The target was endonuclease YncB (thermonuclease family) from Actinomycetospora, possibly a single domain of it.

Target sequence: MGTAEKVWSGIGVALFGLVGVSAMTPSSSATTPLAVSTSTESPVRSTVTVTDVISGDTVRAGDQVIRVLGISSCDPSTPGGAEAKQMAEALLGGREITVRTQPGLDRDASGRLLRSIDLAYGGDYGHFMVAYPHTGPDASNGVDRQTVAGLREDDGNGRTCG

Starting minibinder sequence: RRRLYRKMGELALLMFRLEEAAENGPDEEEIRELYRKIIRLIKKMMKDLSPEERKEFIKFLKRVARFFFRRLLRALEEEED

Predicted starting complex, target first:
């Protein structure tokens, strides 16, 4: 039982406790009532099983191909893209996952489904992936500005493929 | 190799679980249990992995730690503003 384990244990509890307290102080700018939000257009969530991982931003679920909204991973032929694909396999491969639509946006021009991916326990796949150099935020395919802005907040590295 | 990435995915999901638990004001014992589970998984992987796999796992650990720590820091900075 080394000194690093003792330090890690203490830091982990303190840091995640502080995050919990921070989350209890909601952004005051978000208190504006959304009277206009009576819109019937909401994200639709559904469950799919990933049968193959094509790249860090693209997976197959049966006969459908899903392109992840708001991110762009390096091509799998590059070193960064190979890492992105391996991480996608770790998080998504062979798993039943929840995908989420952006209202009004279903498929790209090539017929791929455009979806965000929810990870268990409130995690978001796109936000996790943009923290790595192999994946960056991507504004194409009609993704809304708020989604891309959120991804940019978690992007610490930009995209470099190696 | 595939087994390594599956365990890495499990670890990342446990970290998300812990973050959610902390944000929602949960039972302190649940947070401690999740933390212990994460530490036990890391210890087991360090024991079971080859030297080459261990290097890859450490790179993963650094990325996961940085990701969650940056989220914590951003939340703290928003409170000071």
């Amino acid at each position: 039982m080394g000194t690093a384990e003792k330090v890690w244990s203490g830091i982990g509890v303190a840091l995640f406790g502080l995050v919990g307290v921070s989350a209890m102080t909601p952004s005051s700018s978000a208190t504006t009532p959304l009277a206009v939000s009576t819109s019937t257009e909401s994200p639709v969530r559904s469950t799919v099983t990933v049968t193959d991982v094509i790249s860090g931003d693209t997976v197959r679920a049966g006969d459908q191909v899903i392109r992840v909204l708001g991110i762009s991973s390096c091509d799998p032929s590059t070193p960064g893209g190979a890492e992105a694909k391996q991480m996608a396999e770790a998080l998504l491969g062979g798993r039943e996952i929840t995908v989420r639509t952006q209202p009004g946006l279903d498929r790209d021009a090539s017929g791929r489904l455009l979806r965000s991916i929810d990870l268990a326990y409130g995690g978001d796949y796109g936000h996790f992936m943009v923290a790595y150099p192999h994946t960056g935020p991507d504004a194409s395919n009609g993704v809304d500005r708020q989604t891309v802005a959120g991804l940019r907040e978690d992007d610490g590295n930009g995209r470099t493929c190696g | 190799r595939r087994r390594l990435y599956r365990k890495m995915g499990e670890l990342a999901l446990l970290m998300f679980r812990l973050e959610e638990a902390a944000e929602n004001g949960p039972d302190e014992e649940e947070i401690r249990e999740l933390y212990r589970k994460i530490i036990r998984l890391i210890k087991k992987m360090m024991k079971d992995l080859s030297p080459e796999e261990r290097k890859e796992f450490i790179k993963f650990l650094k990325r996961v730690a940085r990701f969650f720590f940056r989220r914590l820091l951003r939340a703290l900075e928003e409170e000071e503003d």

All structures and binding changes were computed predictions, not measurements.

## Mutant 1

M15Y+E23M+R71N+E79D was predicted to weaken binding. In the parent sequence, binder M15 lay against target F16, R71 formed a salt bridge with target D154, and E79 touched target S22. The mutant could not be placed reliably on the target. Asparagine cannot keep the charge pairing, which may have contributed.

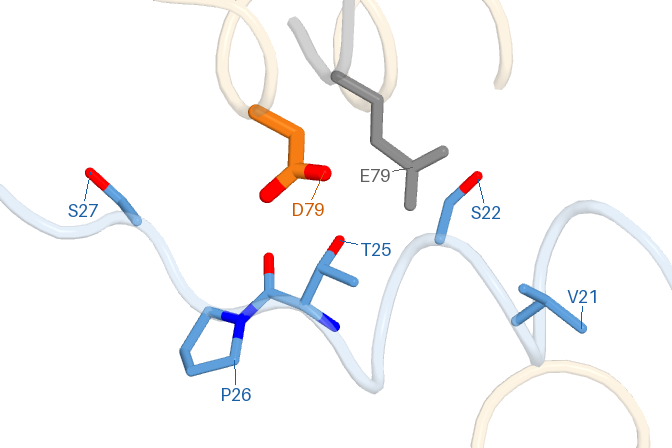
E79D overlaid on the parent pose near target S22 and P26, with the old side chain gray, the new one orange and target residues blue. These views use one predicted model apiece and draw its polar contacts as dashes; only those that persist from model to model count as bonds in the text.

## Mutant 2

With F16D+K62R, binding was expected to weaken. Binder F16 had packed against target L119, G123 and F128, whereas K62 had no persistent contact. No dependable binding mode emerged, plausibly because aspartate put a charge where an aromatic ring had met a nonpolar patch.

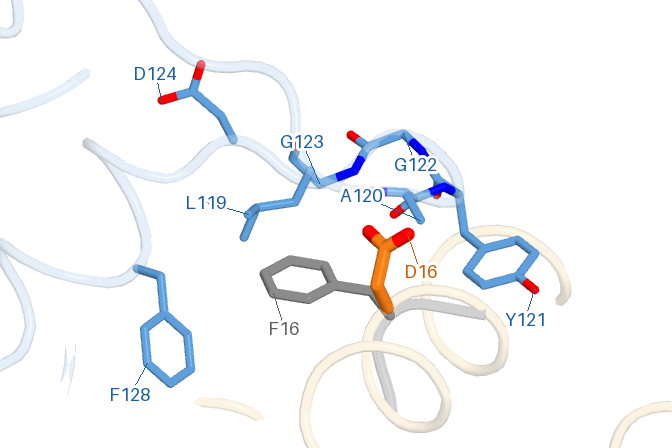
F16D overlaid on the parent pose beside target L119, G123 and F128.

## Mutant 3

The prediction for R6K+R70Q was a large loss of binding. Binder R6 had sat near the like-charged target R95, and R70 had only grazed target D155 and G156. The mutant's placement was uncertain. Glutamine removed a positive charge near acidic residues, but these sparse contacts did not explain so large an effect.

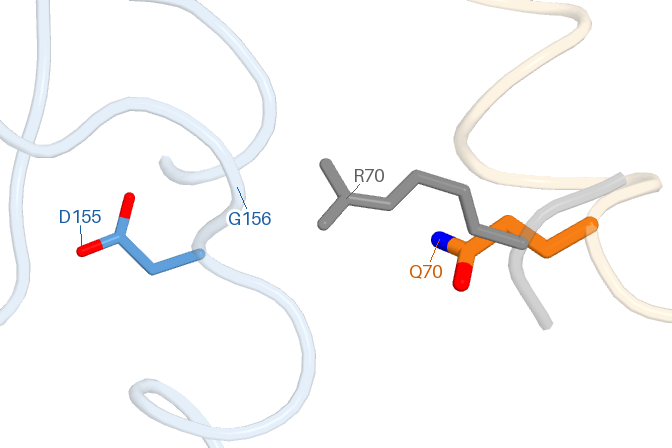
R70Q overlaid on the parent pose near target D155 and G156.

## Mutant 4

E20F+Y35N+I39Y+F67I was modelled as a probably worse binder. Binder Y35 had hydrogen-bonded to the backbone of target W8 and S9, I39 had rested on target W8, and E20 on target Y121. Binder F67 had spanned target H127, F128 and A131. With several separate patches altered and no reliable complex obtained, the loss could not be assigned to one replacement.

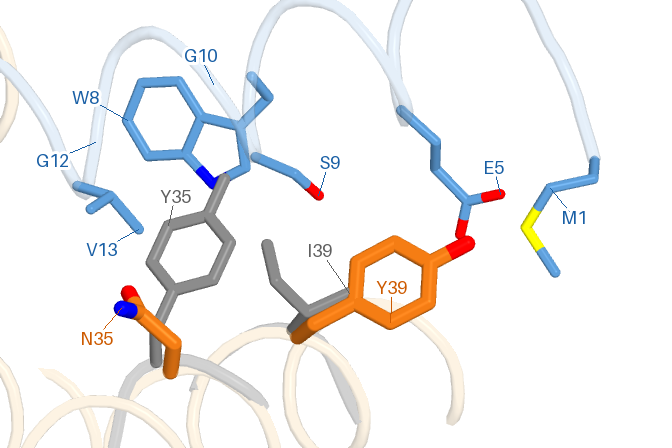
Y35N and I39Y overlaid on the parent pose near target W8, S9 and G12.

## Mutant 5

In silico, F16L+L18G+E19K+Y35K looked like a major downgrade. The replacements removed the binder's F16 ring from target L119, G123 and F128, its L18 side chain from target F16, and its Y35 ring from target W8. The binding mode was unresolved. Reduced nonpolar packing was a plausible cause, and glycine may also have destabilized the binder's first helix.

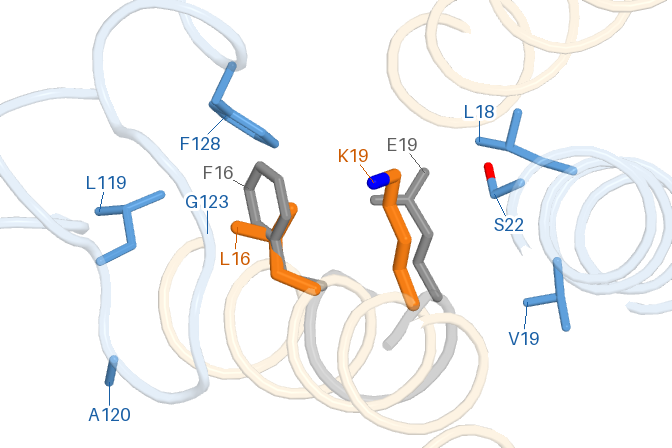
F16L and E19K with target V19, L119, G123 and F128.

## Mutant 6

The computed affinity of L18E+R63K+F67I+L76A fell far below that of the parent sequence. Binder L18 had contacted target F16, and R63 had lain along target Y132 and P133. No trustworthy pose was found. Glutamate would suit the nonpolar contact poorly, and the recurrence of F67I in an unfavorable mutant suggested, without proving, that target H127 and F128 preferred an aromatic partner.

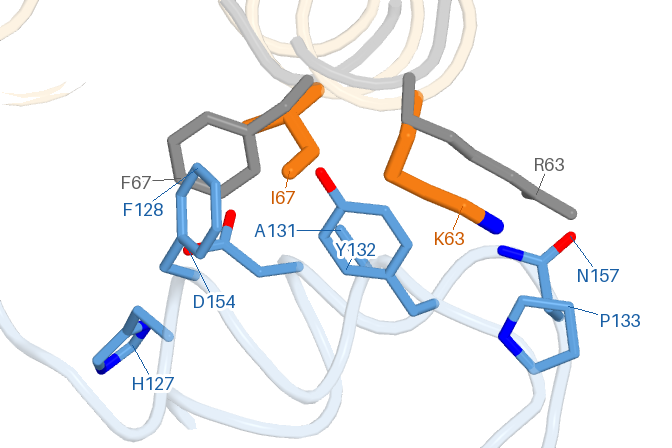
R63K and F67I overlaid on the parent pose near target H127, F128, Y132 and P133.

## Mutant 7

R17E+A22L+E23A+L72I was predicted to strengthen binding, and became the parent sequence. Binder E17 packed against target Y121 as arginine had, while L22 and A23 merely brushed target S22 and M24. Binder I72 lacked the former leucine's contacts with target L15, L18 and V19, and binder Y35 lost its hydrogen bond to target W8. These contacts did not account for the gain.

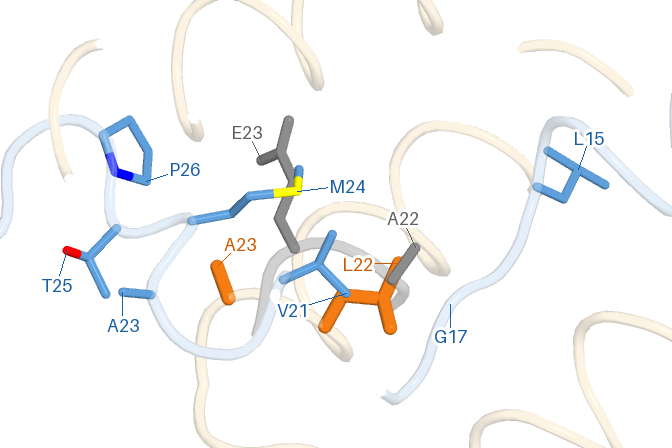
A22L and E23A near target V21, A23 and M24.

## Mutant 8

Introducing A12F+P26H was expected to weaken binding sharply. Binder A12 had sat against target F128; the phenylalanine also reached target M87, A131 and Y132, but in a different binding mode. Binder position 26 made no stable contact in either form. The ring was probably too large for the original fit, despite touching more of the target.

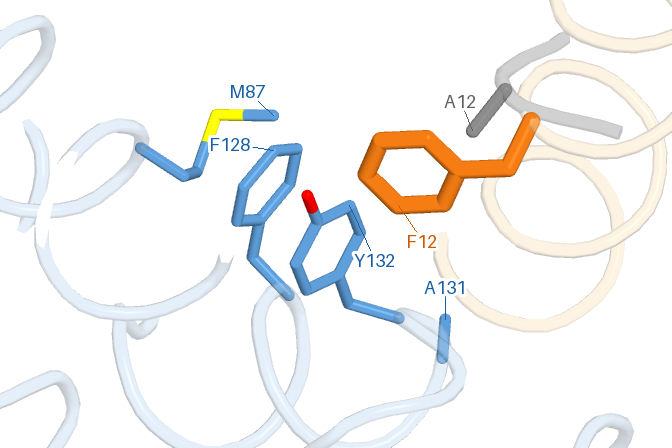
A12F beside target M87, F128, A131 and Y132, with the parent binder overlaid on the new pose.

## Mutant 9

For R1L+E17A+L22F+F60A, the computed result was a loss of binding. Binder A17 still touched target Y121, and F22 gained packing against target F16 and V19. However, A60 gave up the ring's packing on target M87 and Y132, making only a backbone hydrogen bond to the latter. The binder shifted, and its Y5 and M8 left target Q86 and M87. A new salt bridge from binder R6 to target E89 apparently did not compensate.

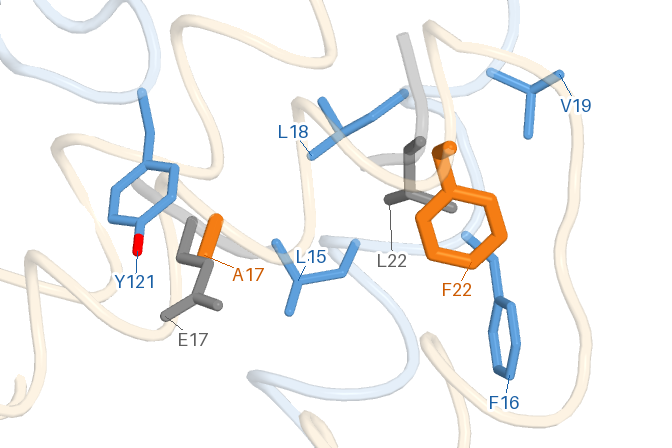
L22F and E17A near target F16, V19 and Y121, with the parent binder overlaid on the new pose.

## Mutant 10

E28Q+I31E+I39T+K43Y was predicted to be a poorer binder. Binder I39 had packed against target W8 and K43 had just reached it; in the shifted complex, none of the replaced residues held a target contact. The smaller, more polar threonine may have cost packing, while glutamate at position 31 may have disturbed the binder itself.

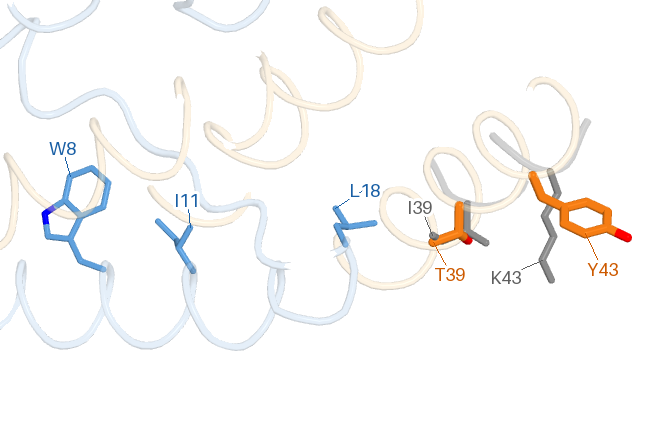
K43Y and I39T near target W8, I11 and L18.

## Mutant 11

Checked in silico, F16Y+L22I appeared to be a severe downgrade, with no reliable placement. Binder L22 had been marginal at target S22, whereas F16 had occupied the patch at target L119, G123 and F128. Together with the aspartate and leucine mutants, this suggested a need for phenylalanine's particular shape and nonpolar character, although each carried other replacements.

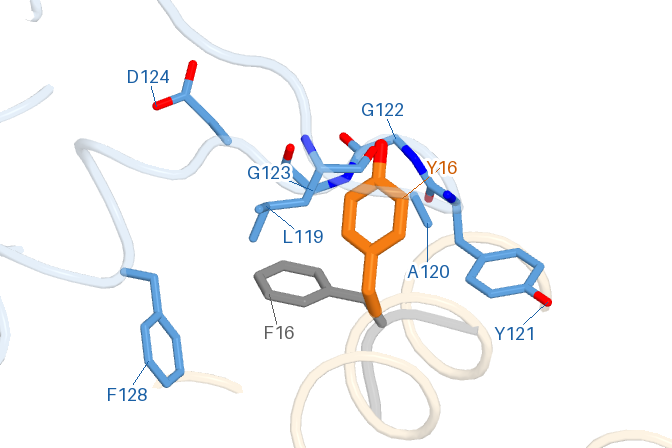
F16Y overlaid on the parent pose beside target L119, G123 and F128.

## Mutant 12

The modelled affinity of E19N+E20M+A23Y+I31M declined steeply relative to the parent sequence, and its pose was undetermined. Among these binder residues, only E20 had made a substantial contact, with target Y121; A23 had skimmed target M24. Losing two acidic side chains or adding tyrosine's bulk may have mattered, but the cause remained unclear.

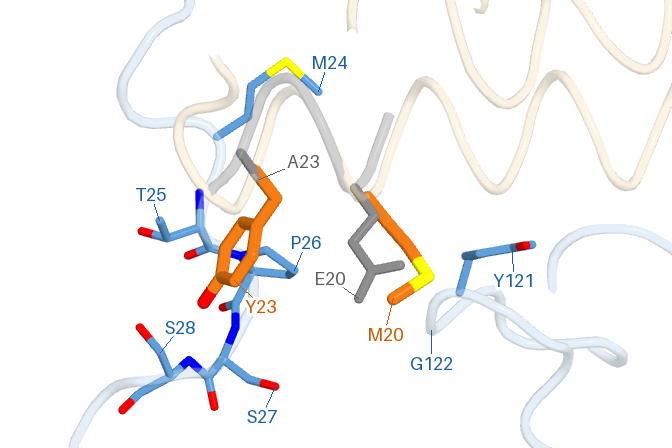
A23Y and E20M overlaid on the parent pose near target M24, P26 and Y121.

## Mutant 13

G9A+Y35R was predicted to strengthen binding greatly, and was carried forward as the parent sequence. Binder A9 packed against target A90 and L91, which glycine had scarcely reached. Binder R35 lay on target F16, whereas tyrosine had contacted target G12 and L15. As the pose shifted, binder R71 gained a salt bridge with target D154, and R74 packed against target E153. The alanine methyl plausibly filled a small gap and stabilized the helix, but neither replacement was tested alone.

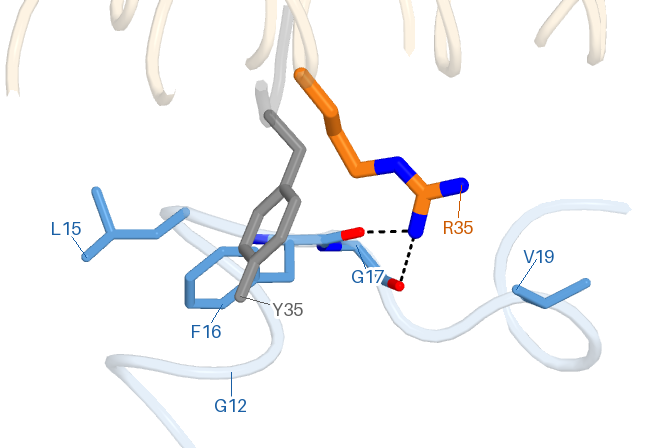
Y35R near target G12, L15 and F16.

## Mutant 14

With R35F+K59R, binding was expected to stay about the same, and the parent sequence was retained. Binder F35 packed against target F16 as arginine had, suggesting that this contact did not require a charge. In the shifted pose, binder R59 formed a salt bridge with target E83 and I72 reached target V19, without net predicted benefit.

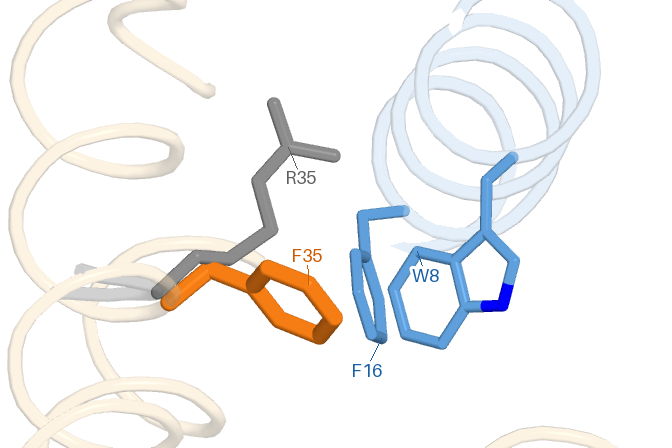
R35F near target W8 and F16, with the parent binder overlaid on the new pose.

## Mutant 15

Y5N+P26H gave a large predicted loss of binding. Binder Y5 had packed against target Q86 and M87; asparagine offered only a hydrogen bond to Q86. H26 lost proline's faint contact with target A23. The binder moved, gaining a salt bridge from its R1 to target E83 but losing those contacts that its F67, R71 and R74 had made with target A131, D154 and E153, respectively.

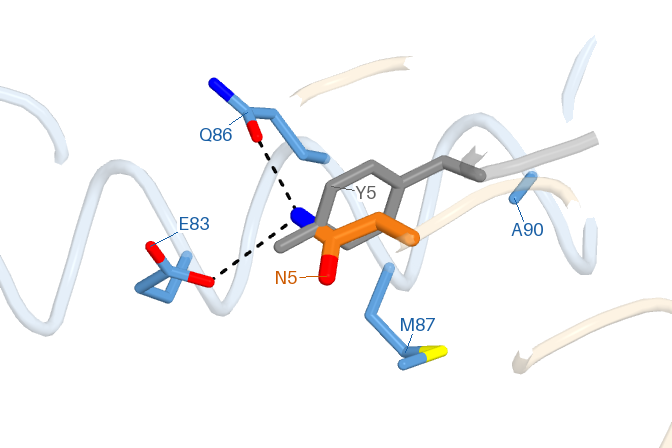
Y5N near target E83, Q86, M87 and A90.

## Mutant 16

Y5N+E79D was modelled as a much worse binder. Binder N5 again traded packing for a hydrogen bond to target Q86, while D79 lost a marginal contact with target P26. In the displaced complex, binder F60 moved from target M87 to F128, and M15 and R63 left target L15 and Y132. Two large losses sharing Y5N implicated the tyrosine ring in holding the binder in position.

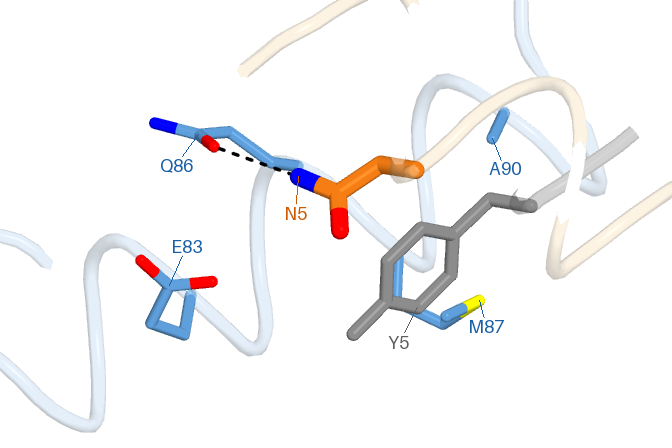
Y5N beside target Q86 and M87.

## Mutant 17

In silico, R1Y+M15V looked like a substantial downgrade. Binder R1 had packed against target Q86, which tyrosine only grazed, and V15 lost methionine's contact with target L15. Binder M46 newly touched target W8. Valine's shorter reach and lower helix propensity may have contributed, though the two replacements were not separated.

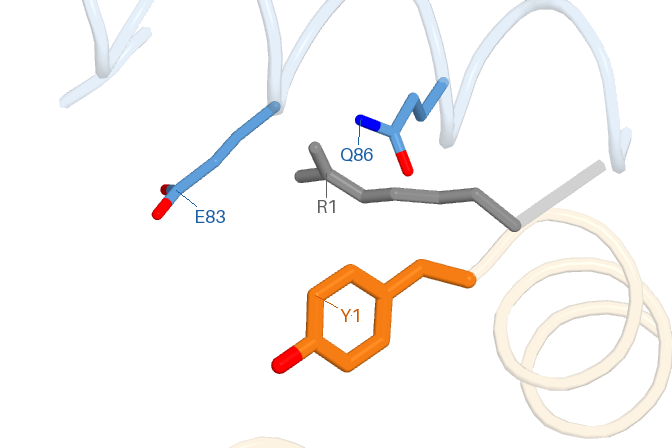
R1Y near target E83 and Q86.

## Final design and target preferences

The best design was mutant 13, which carried G9A+R17E+A22L+E23A+Y35R+L72I relative to the start. It had a confidently modelled interface and far stronger predicted binding.

Final sequence: RRRLYRKMAELALLMFELEEALANGPDEEEIRELRRKIIRLIKKMMKDLSPEERKEFIKFLKRVARFFFRRILRALEEEED

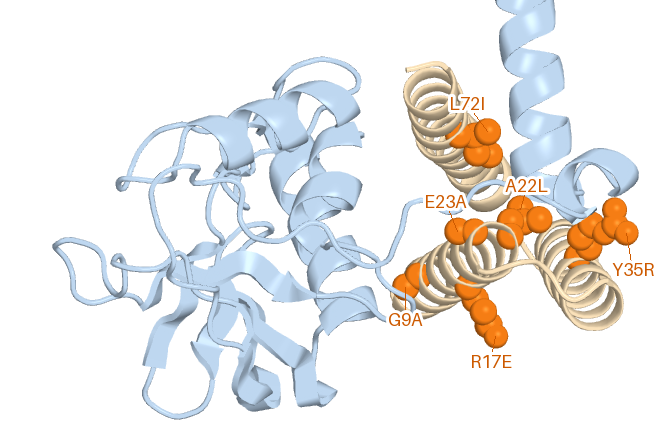
The final complex, with the target pale blue, the binder pale orange and side chains differing from the start as orange spheres.

The predictions favored a largely nonpolar interface carried by the binder's first and third helices, although combined replacements left individual roles inferred. Aromatic rings suited binder Y5 (against target Q86 and M87), F16 (L119, G123 and F128), F60 (M87 and Y132) and F67 (H127, F128 and A131). Alanine suited binder positions 9 and 12, facing target A90 and L91, and target F128, respectively. Flexible methionine at binder position 15 reached target L15, while position 35 accepted arginine or phenylalanine against target F16. Binder E17 and E20 lay against target Y121, and arginines at binder positions 70, 71 and 74 complemented the acidic target stretch from E153 to D155.

The predictions disfavored mutants that enlarged binder A12, replaced F16 even conservatively, removed the other aromatic rings at positions 5, 60 or 67, or neutralized R70 or R71. Extra salt bridges or hydrogen bonds did not appear to make up for lost packing.